# Side-chain variation in a minibinder against a LuxR family regulator

The target is a LuxR family transcriptional regulator from Lactobacillaceae.

Target sequence: MDADTSRKQVTKEELMNPKRKQELLDQYAKIEIDYGVIQLKNKANGKIYIAAVPNLKNRWSFYQQNLNNGSFPNPDLLADWRKYGAENFEFSELYRKDATDVLNMRYTLKELKKEWLTKLQPFGDHGYNQPMKEL

Starting minibinder sequence: QSFDEYMNQPMSKDELYEQFMGPGDPDTILLLVLQLPPKTRKQALKFLAENGVISQKSYDKGTEVAIPELFELFDKKLKQ

All structures and outcomes described here come from computation, and none rests on a measured affinity.

## The first three binder helices

Round 1 changes Met7 to Gln in the binder's first helix, and predicted affinity is essentially unchanged. Methionine lies against target Asn104 and Arg106, whereas glutamine hydrogen bonds to Asn104 and retains the backbone bond to Arg106. Binder Gln35 meanwhile loses its own bond to Asn104, so gain and loss may cancel. Only edits that improve the prediction are carried forward, and the starting design remains the parent sequence.

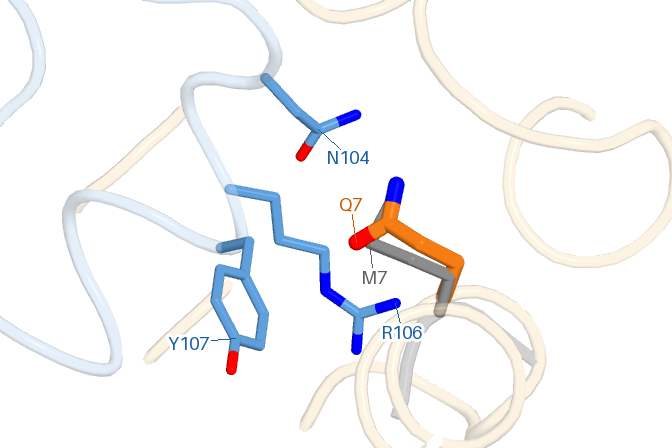
Met7 to Gln beside target Asn104, Arg106 and Tyr107, with the old side chain gray, the new one orange and target residues blue. These views use one predicted model apiece and draw its polar contacts as dashes; some don't hold up in repeat predictions, and the text doesn't count them.

In round 2, Asp27 to Ser and Gln35 to Ser, both in helix 3, together score level with the parent sequence. Ser27 gives up contact with target Ile31 but adds a backbone hydrogen bond to Tyr28. Ser35 loses glutamine's bonds to the target backbone at Leu103 and Met105, while binder Leu36 comes against target Arg106. The lost contacts appear dispensable, at least in this combination.

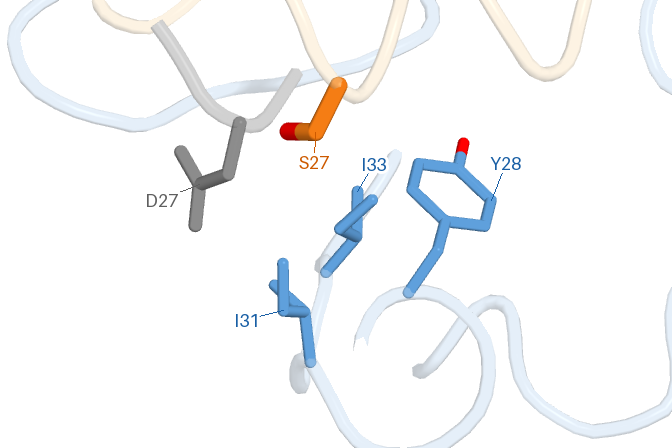
Asp27 to Ser, with target Tyr28, Ile31 and Ile33.

Round 3 takes Tyr17 to Phe in helix 2 and yields a better predicted binder. Without the hydroxyl, the hydrogen bond to target Asn66 becomes a packing contact, while the ring stays among target Phe62, Phe72 and Pro73. This largely nonpolar patch plausibly prefers a ring with no polar group to bury. Binder Glu18 may also contribute, since it trades a salt bridge with target Lys113 for one with Arg59 and gains hydrogen bonds to Tyr49 and Arg59. Phe17 enters the parent sequence.

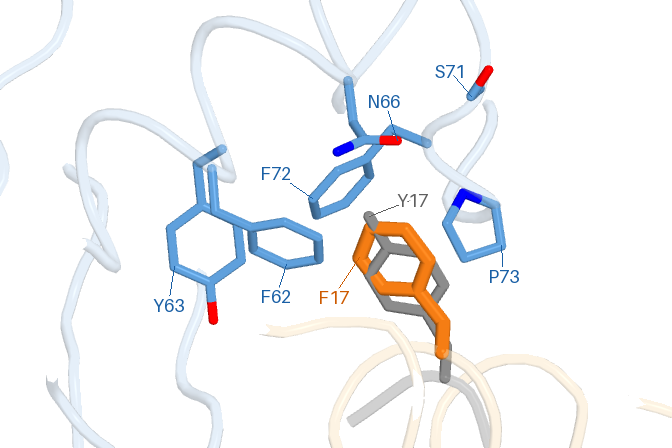
Tyr17 to Phe, among target Phe62, Asn66, Phe72 and Pro73.

Changing Thr28 to Ile in helix 3, in round 4, makes no appreciable difference to the prediction. Threonine touches target Pro54 and hydrogen bonds to Asn55. Isoleucine cannot form that bond but rests against both residues and target Ile33, apparently an even exchange of polar for nonpolar contact.

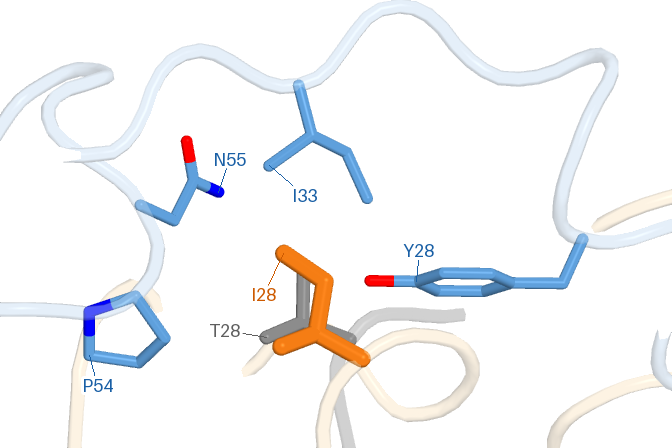
Thr28 to Ile, near target Ile33, Pro54 and Asn55.

Round 5 combines Met11 to Thr, in the loop after helix 1, with Glu18 to Tyr in helix 2, and predicted affinity is far lower. In the parent sequence, Met11 leans on target Arg106, while Glu18 hydrogen bonds to target Tyr49 and Tyr63 and pairs with Arg59. The variant cannot be placed reliably, so its contacts are unknown. Loss of the carboxylate is a reasonable suspect, but this round cannot separate the edits.

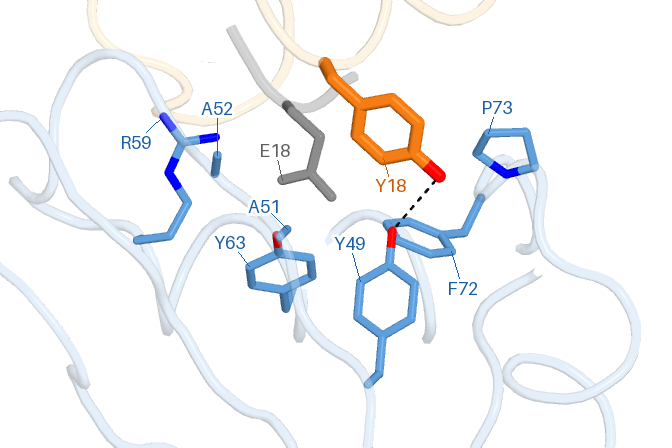
Glu18 to Tyr, with target Tyr49, Ala51, Arg59 and Tyr63.

Leu31 to Asp in helix 3 and Pro37 to Ile in the following loop make up round 6, which the calculation strongly disfavors. Leu31 ordinarily sits against target Tyr28, and Pro37 has no consistent partner. Again no trustworthy bound arrangement emerges. Burying a charge beside an aromatic ring could be costly, although replacing proline might also disturb the binder's loop.

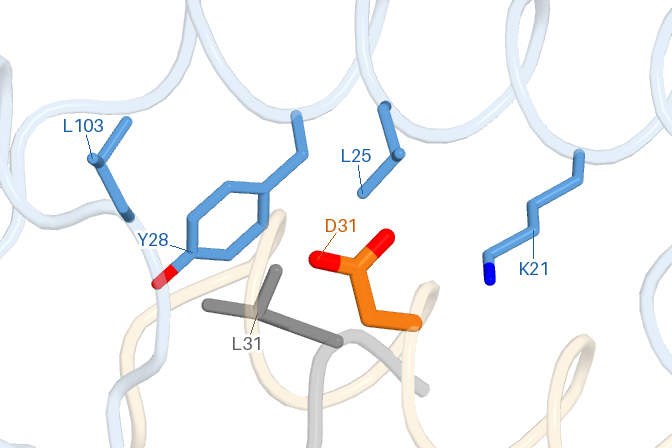
Leu31 to Asp, with the variant laid onto the earlier design's pose, near target Lys21, Leu25, Tyr28 and Leu103.

## The target surface from Leu15 to Ile31

Round 7 converts Asp75 to Val in binder helix 6, with little effect on predicted affinity. The salt bridge to target Arg20 disappears, and valine finds no lasting contact in its place. That ion pair seems to contribute little, as is common when water competes for both charges.

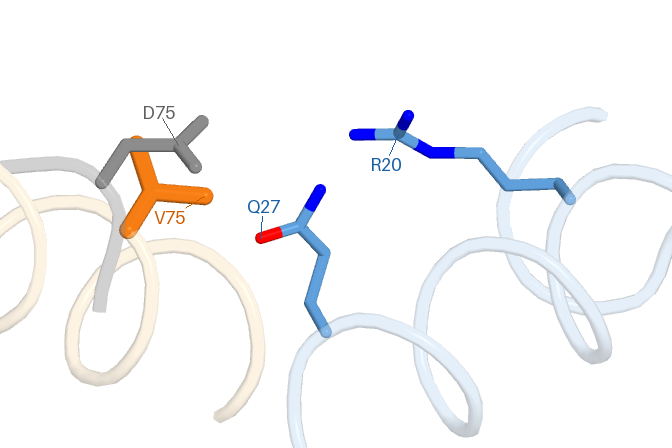
Asp75 to Val, opposite target Arg20 and Gln27.

With Leu30 to Phe in helix 3, round 8 gives a comparable predicted binder. Either side chain rests on target Leu24. The larger ring reaches no new partner, which may be why the added bulk brings no benefit.

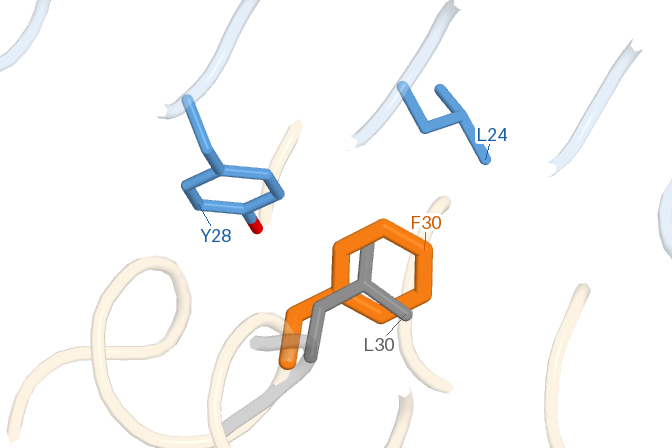
Leu30 to Phe, beside target Leu24 and Tyr28.

Round 9 changes Pro68 to Asp in helix 6, and the variant scores above the parent sequence. Proline makes no persistent target contact in that parent. Aspartate lies against target Met16, accepts a hydrogen bond from its backbone and forms a salt bridge with Lys21. Nonpolar contact spreads as well, with binder Phe71 reaching target Met16 and Leu25, and binder Leu30 reaching target Tyr28. The carboxylate probably anchors this helix, and removing a proline may help it settle. Asp68 is retained.

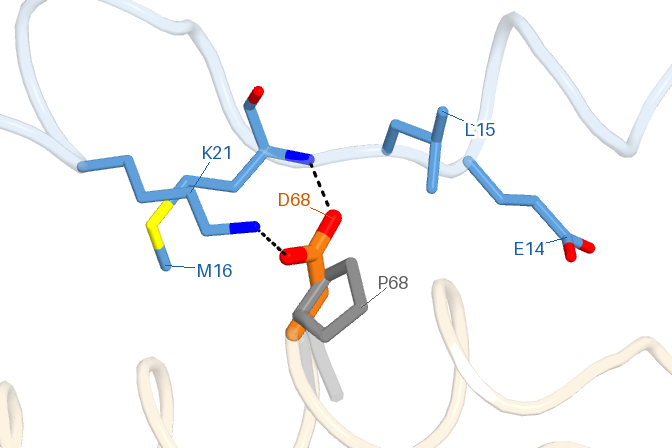
Pro68 to Asp, with the old binder laid onto the new pose, near target Leu15, Met16 and Lys21.

Round 10 pairs Asp27 to Gly with Leu31 to Met in helix 3, and predicted affinity is higher. Asp27 had touched target Ile31, whereas glycine only grazes Tyr28. Met31 stays on target Tyr28 but lacks leucine's backbone bond to it and its contact with Met105. Elsewhere, binder Gln19 meets target Arg106, binder Asp75 meets target Met16, and binder Lys77 is no longer close to the like-charged target Lys57, although binder Thr28 and Leu30 lose some packing.

The thinner contacts at the edited sites do not explain the gain, which might reflect a small shift of the whole binder. Neither edit can be credited alone, and both join the parent sequence.

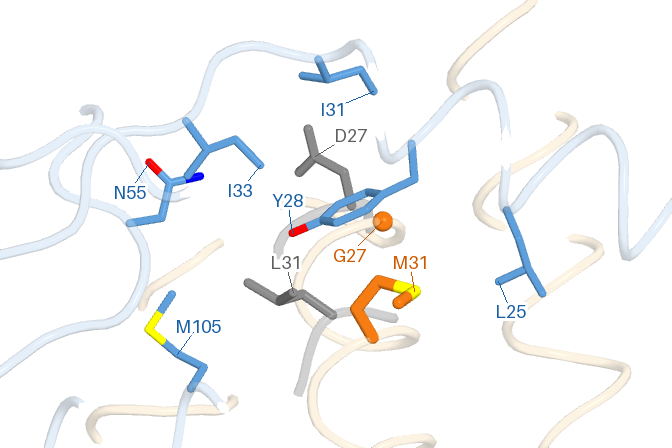
Leu31 to Met and Asp27 to Gly, with target Leu25, Tyr28, Ile31 and Met105.

## Around target Arg106 and Arg59

In round 11, Tyr6 to Phe in helix 1 and Gln19 to Tyr in helix 2 leave the prediction about where it was. Phe6 preserves tyrosine's contacts with target Arg106, Tyr107 and Lys110, suggesting that the hydroxyl is unnecessary. Tyr19 keeps target Arg106 and Leu109 as partners, adds Pro54 and Met105, and bonds to the backbone of Arg106. Binder Thr28 loses contact with target Pro54, however, which may offset the larger footprint.

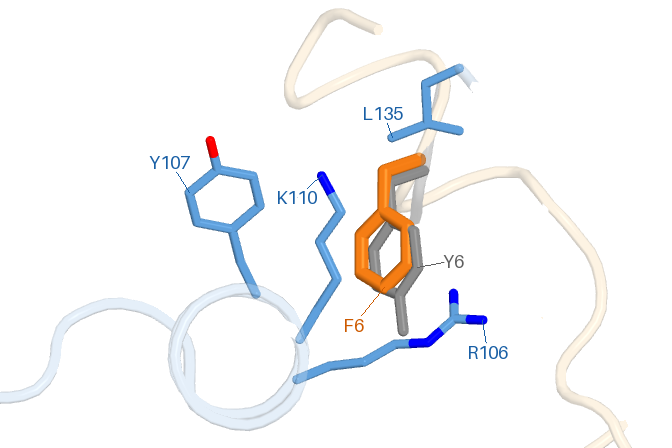
Tyr6 to Phe, alongside target Arg106, Tyr107 and Lys110.

Round 12 makes the Glu18 to Tyr edit alone and produces a poorer predicted binder. Tyrosine still touches and hydrogen bonds to target Tyr49, but the salt bridge with Arg59 and the contacts with Tyr63 and Ala51 are gone. New packing of binder Pro23 against target Asn58 and Phe62 does not compensate. The site appears to need a carboxylate that can engage both the arginine and the tyrosine hydroxyls. This supports a role for Glu18 in round 5, although that larger drop involves another edit and an earlier parent sequence.

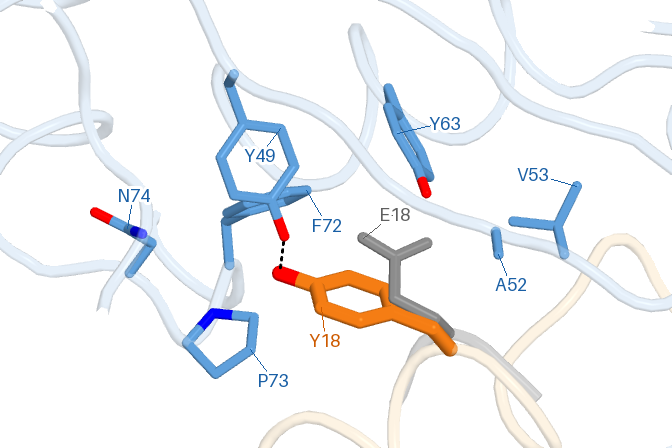
Glu18 to Tyr, among target Tyr49, Tyr63, Phe72 and Pro73.

Met11 to Leu, the loop edit of round 13, is neutral in the calculation. Leucine takes over methionine's contact with target Arg106. Surrounding contacts shift in both directions, with binder Asp14 gaining a salt bridge to target Lys113 and binder Gln19 leaving target Arg106. Either hydrophobic residue seems adequate against the arginine's long side chain.

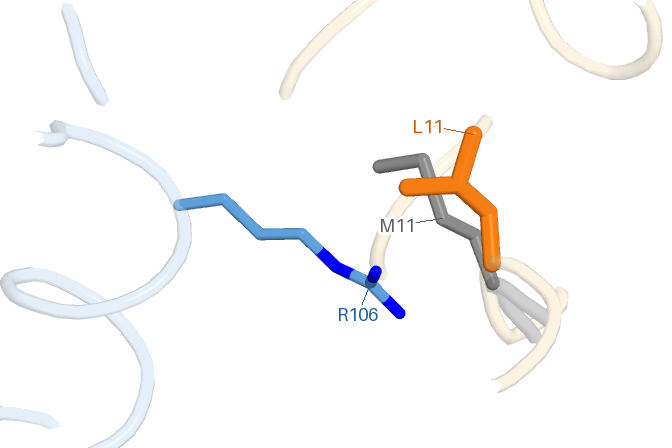
Met11 to Leu, next to target Arg106.

Round 14 changes Gly22 to Asp in helix 2, and the model finds binding about equally likely. Glycine only skims target Arg59 and Phe62. Aspartate rests against Phe62 but forms no salt bridge with Arg59, so placing an acid near this arginine is evidently not enough to help.

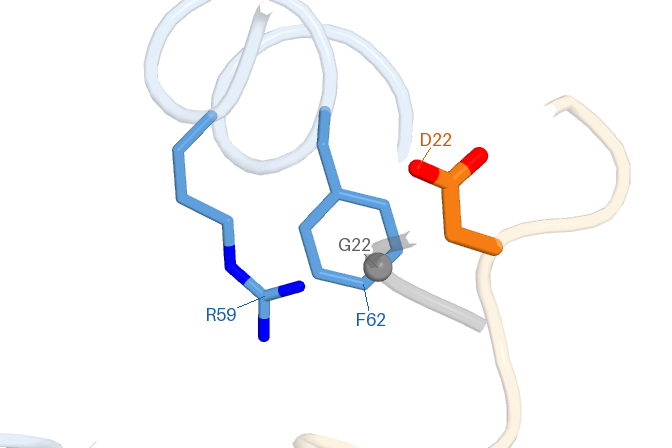
Gly22 to Asp, near target Arg59 and Phe62.

## The flanks near target Leu15 and Leu109

Round 15 joins Lys61 to Gly in helix 5 with Val65 to Met in helix 6, and the pair scores alongside the parent sequence. Position 61 has no regular target partner before or after, and methionine loses valine's faint contact with target Leu15. Both sites seem too peripheral for these edits to matter.

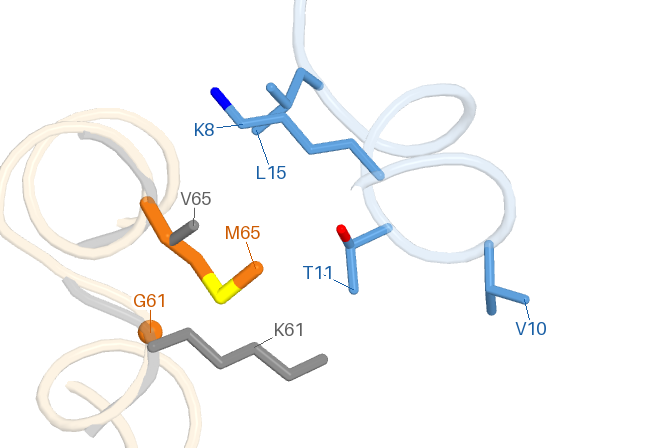
Val65 to Met and Lys61 to Gly, with target Lys8, Val10, Thr11 and Leu15.

After Gln19 to Met in helix 2, in round 16, predicted affinity holds steady. Methionine keeps glutamine's contact with target Arg106 but not with Leu109, and binder Thr28 exchanges packing against target Pro54 for a hydrogen bond to Tyr28. Together with round 11, this suggests that position 19 tolerates quite different side chains.

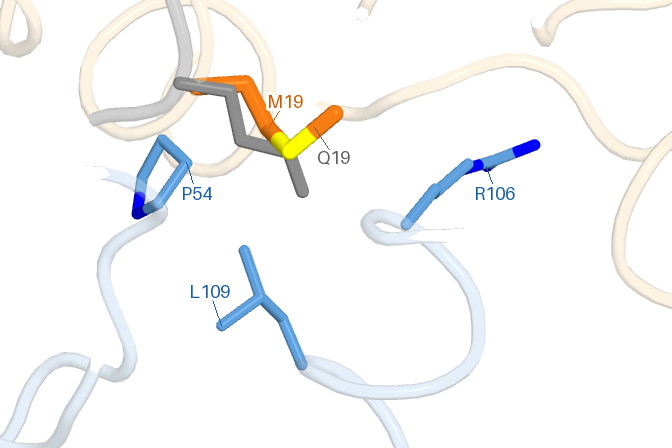
Gln19 to Met, with target Pro54, Arg106 and Leu109.

Round 17 takes Glu15 to Trp in helix 2, an edit the calculation neither favors nor disfavors. The salt bridge to target Arg106 is lost, while the indole spreads across Arg106, Leu109 and Lys110. Binder Gln19 leaves target Arg106 and Leu109 and bonds to the backbone of Ala52 instead. Tryptophan may therefore largely take over surface that was already covered.

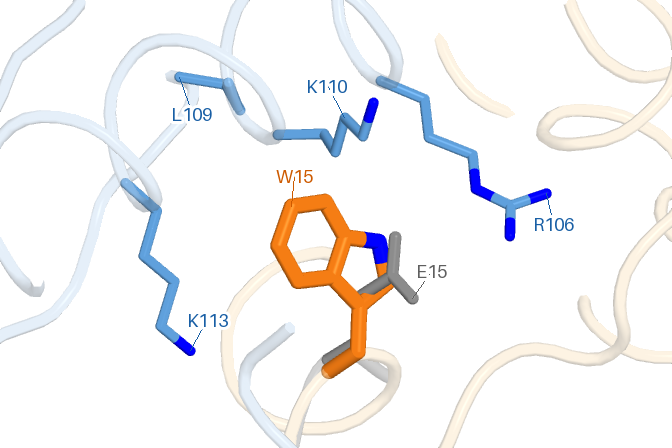
Glu15 to Trp, beside target Arg106, Leu109, Lys110 and Lys113.

Shortening Glu72 to Asp in helix 6 gives an equivalent predicted binder in round 18. Glutamate lies against target Met16, which aspartate scarcely reaches. The charge is preserved, and the diminished contact appears to carry little weight.

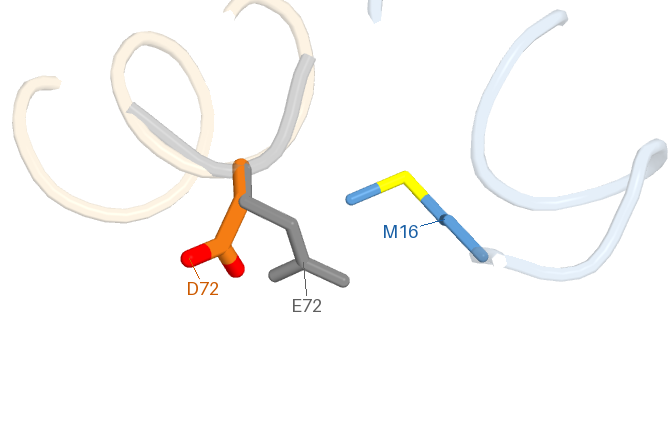
Glu72 to Asp, near target Met16.

Round 19 changes Glu15 to Asp in helix 2, and predicted affinity is again similar. The shorter acid leaves target Arg106 and forms a salt bridge with Lys113, while binder Gln19 also loses contact with that arginine. This basic stretch of the target apparently offers alternative partners, and neither edit at position 15 suggests that the original bridge is essential.

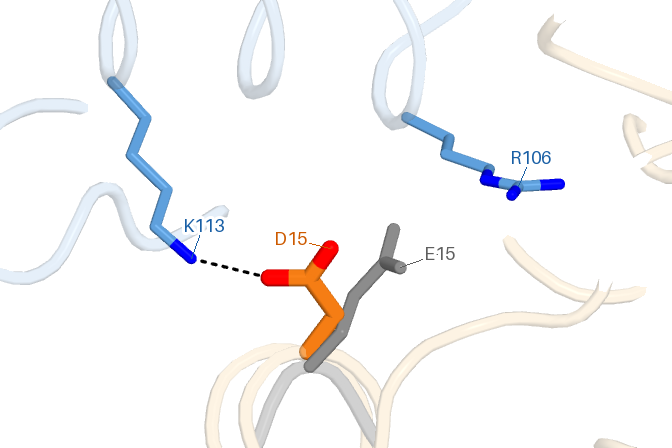
Glu15 to Asp, with target Arg106 and Lys113.

## The interface as a whole

The highest-ranked design is the variant from round 10, which carries Tyr17 to Phe, Asp27 to Gly, Leu31 to Met and Pro68 to Asp. It is a far better predicted binder than the starting design, and its interface is modelled with confidence.

Final sequence: QSFDEYMNQPMSKDELFEQFMGPGDPGTILMLVLQLPPKTRKQALKFLAENGVISQKSYDKGTEVAIDELFELFDKKLKQ

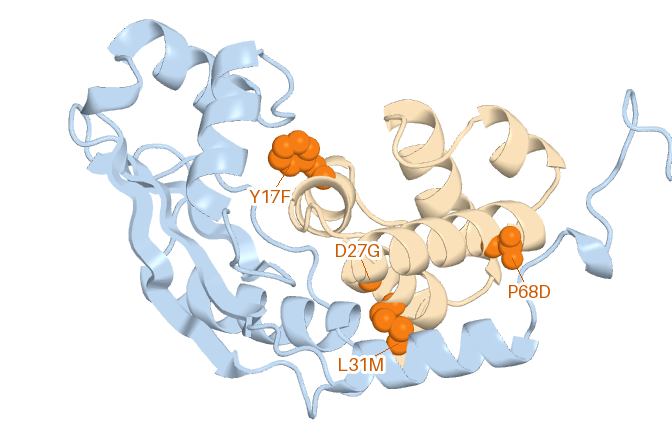
The whole final complex, with the target pale blue, the binder pale orange and side chains that differ from the start shown as orange spheres.

On binder helix 2, the predictions favor a nonpolar ring next to an acid. Phenylalanine at position 17 suits the target patch of Phe62, Phe72 and Pro73, while glutamate at position 18 engages target Tyr49, Tyr63 and Arg59. On helix 6 they favor aspartate at position 68, within reach of target Lys21 and the Met16 backbone. Binder Phe71 and Phe74 cover the adjoining target helix around Leu24, although neither is tested by an edit.

On helix 3, the favored combination is glycine at position 27 with methionine at position 31, which keeps a hydrophobic side chain against target Tyr28. Binder positions 6, 7, 11, 15 and 19 surround target Arg106 and accept several substitutions without predicted gain or loss.

The calculations argue against replacing Glu18 with tyrosine. Less certainly, because the evidence comes from paired edits, they caution against aspartate at position 31, isoleucine in place of Pro37 and threonine at position 11. Extra bulk at positions 15, 19 and 30 brings no predicted advantage, so the favored binder is one that matches the target's chemistry at a few specific sites.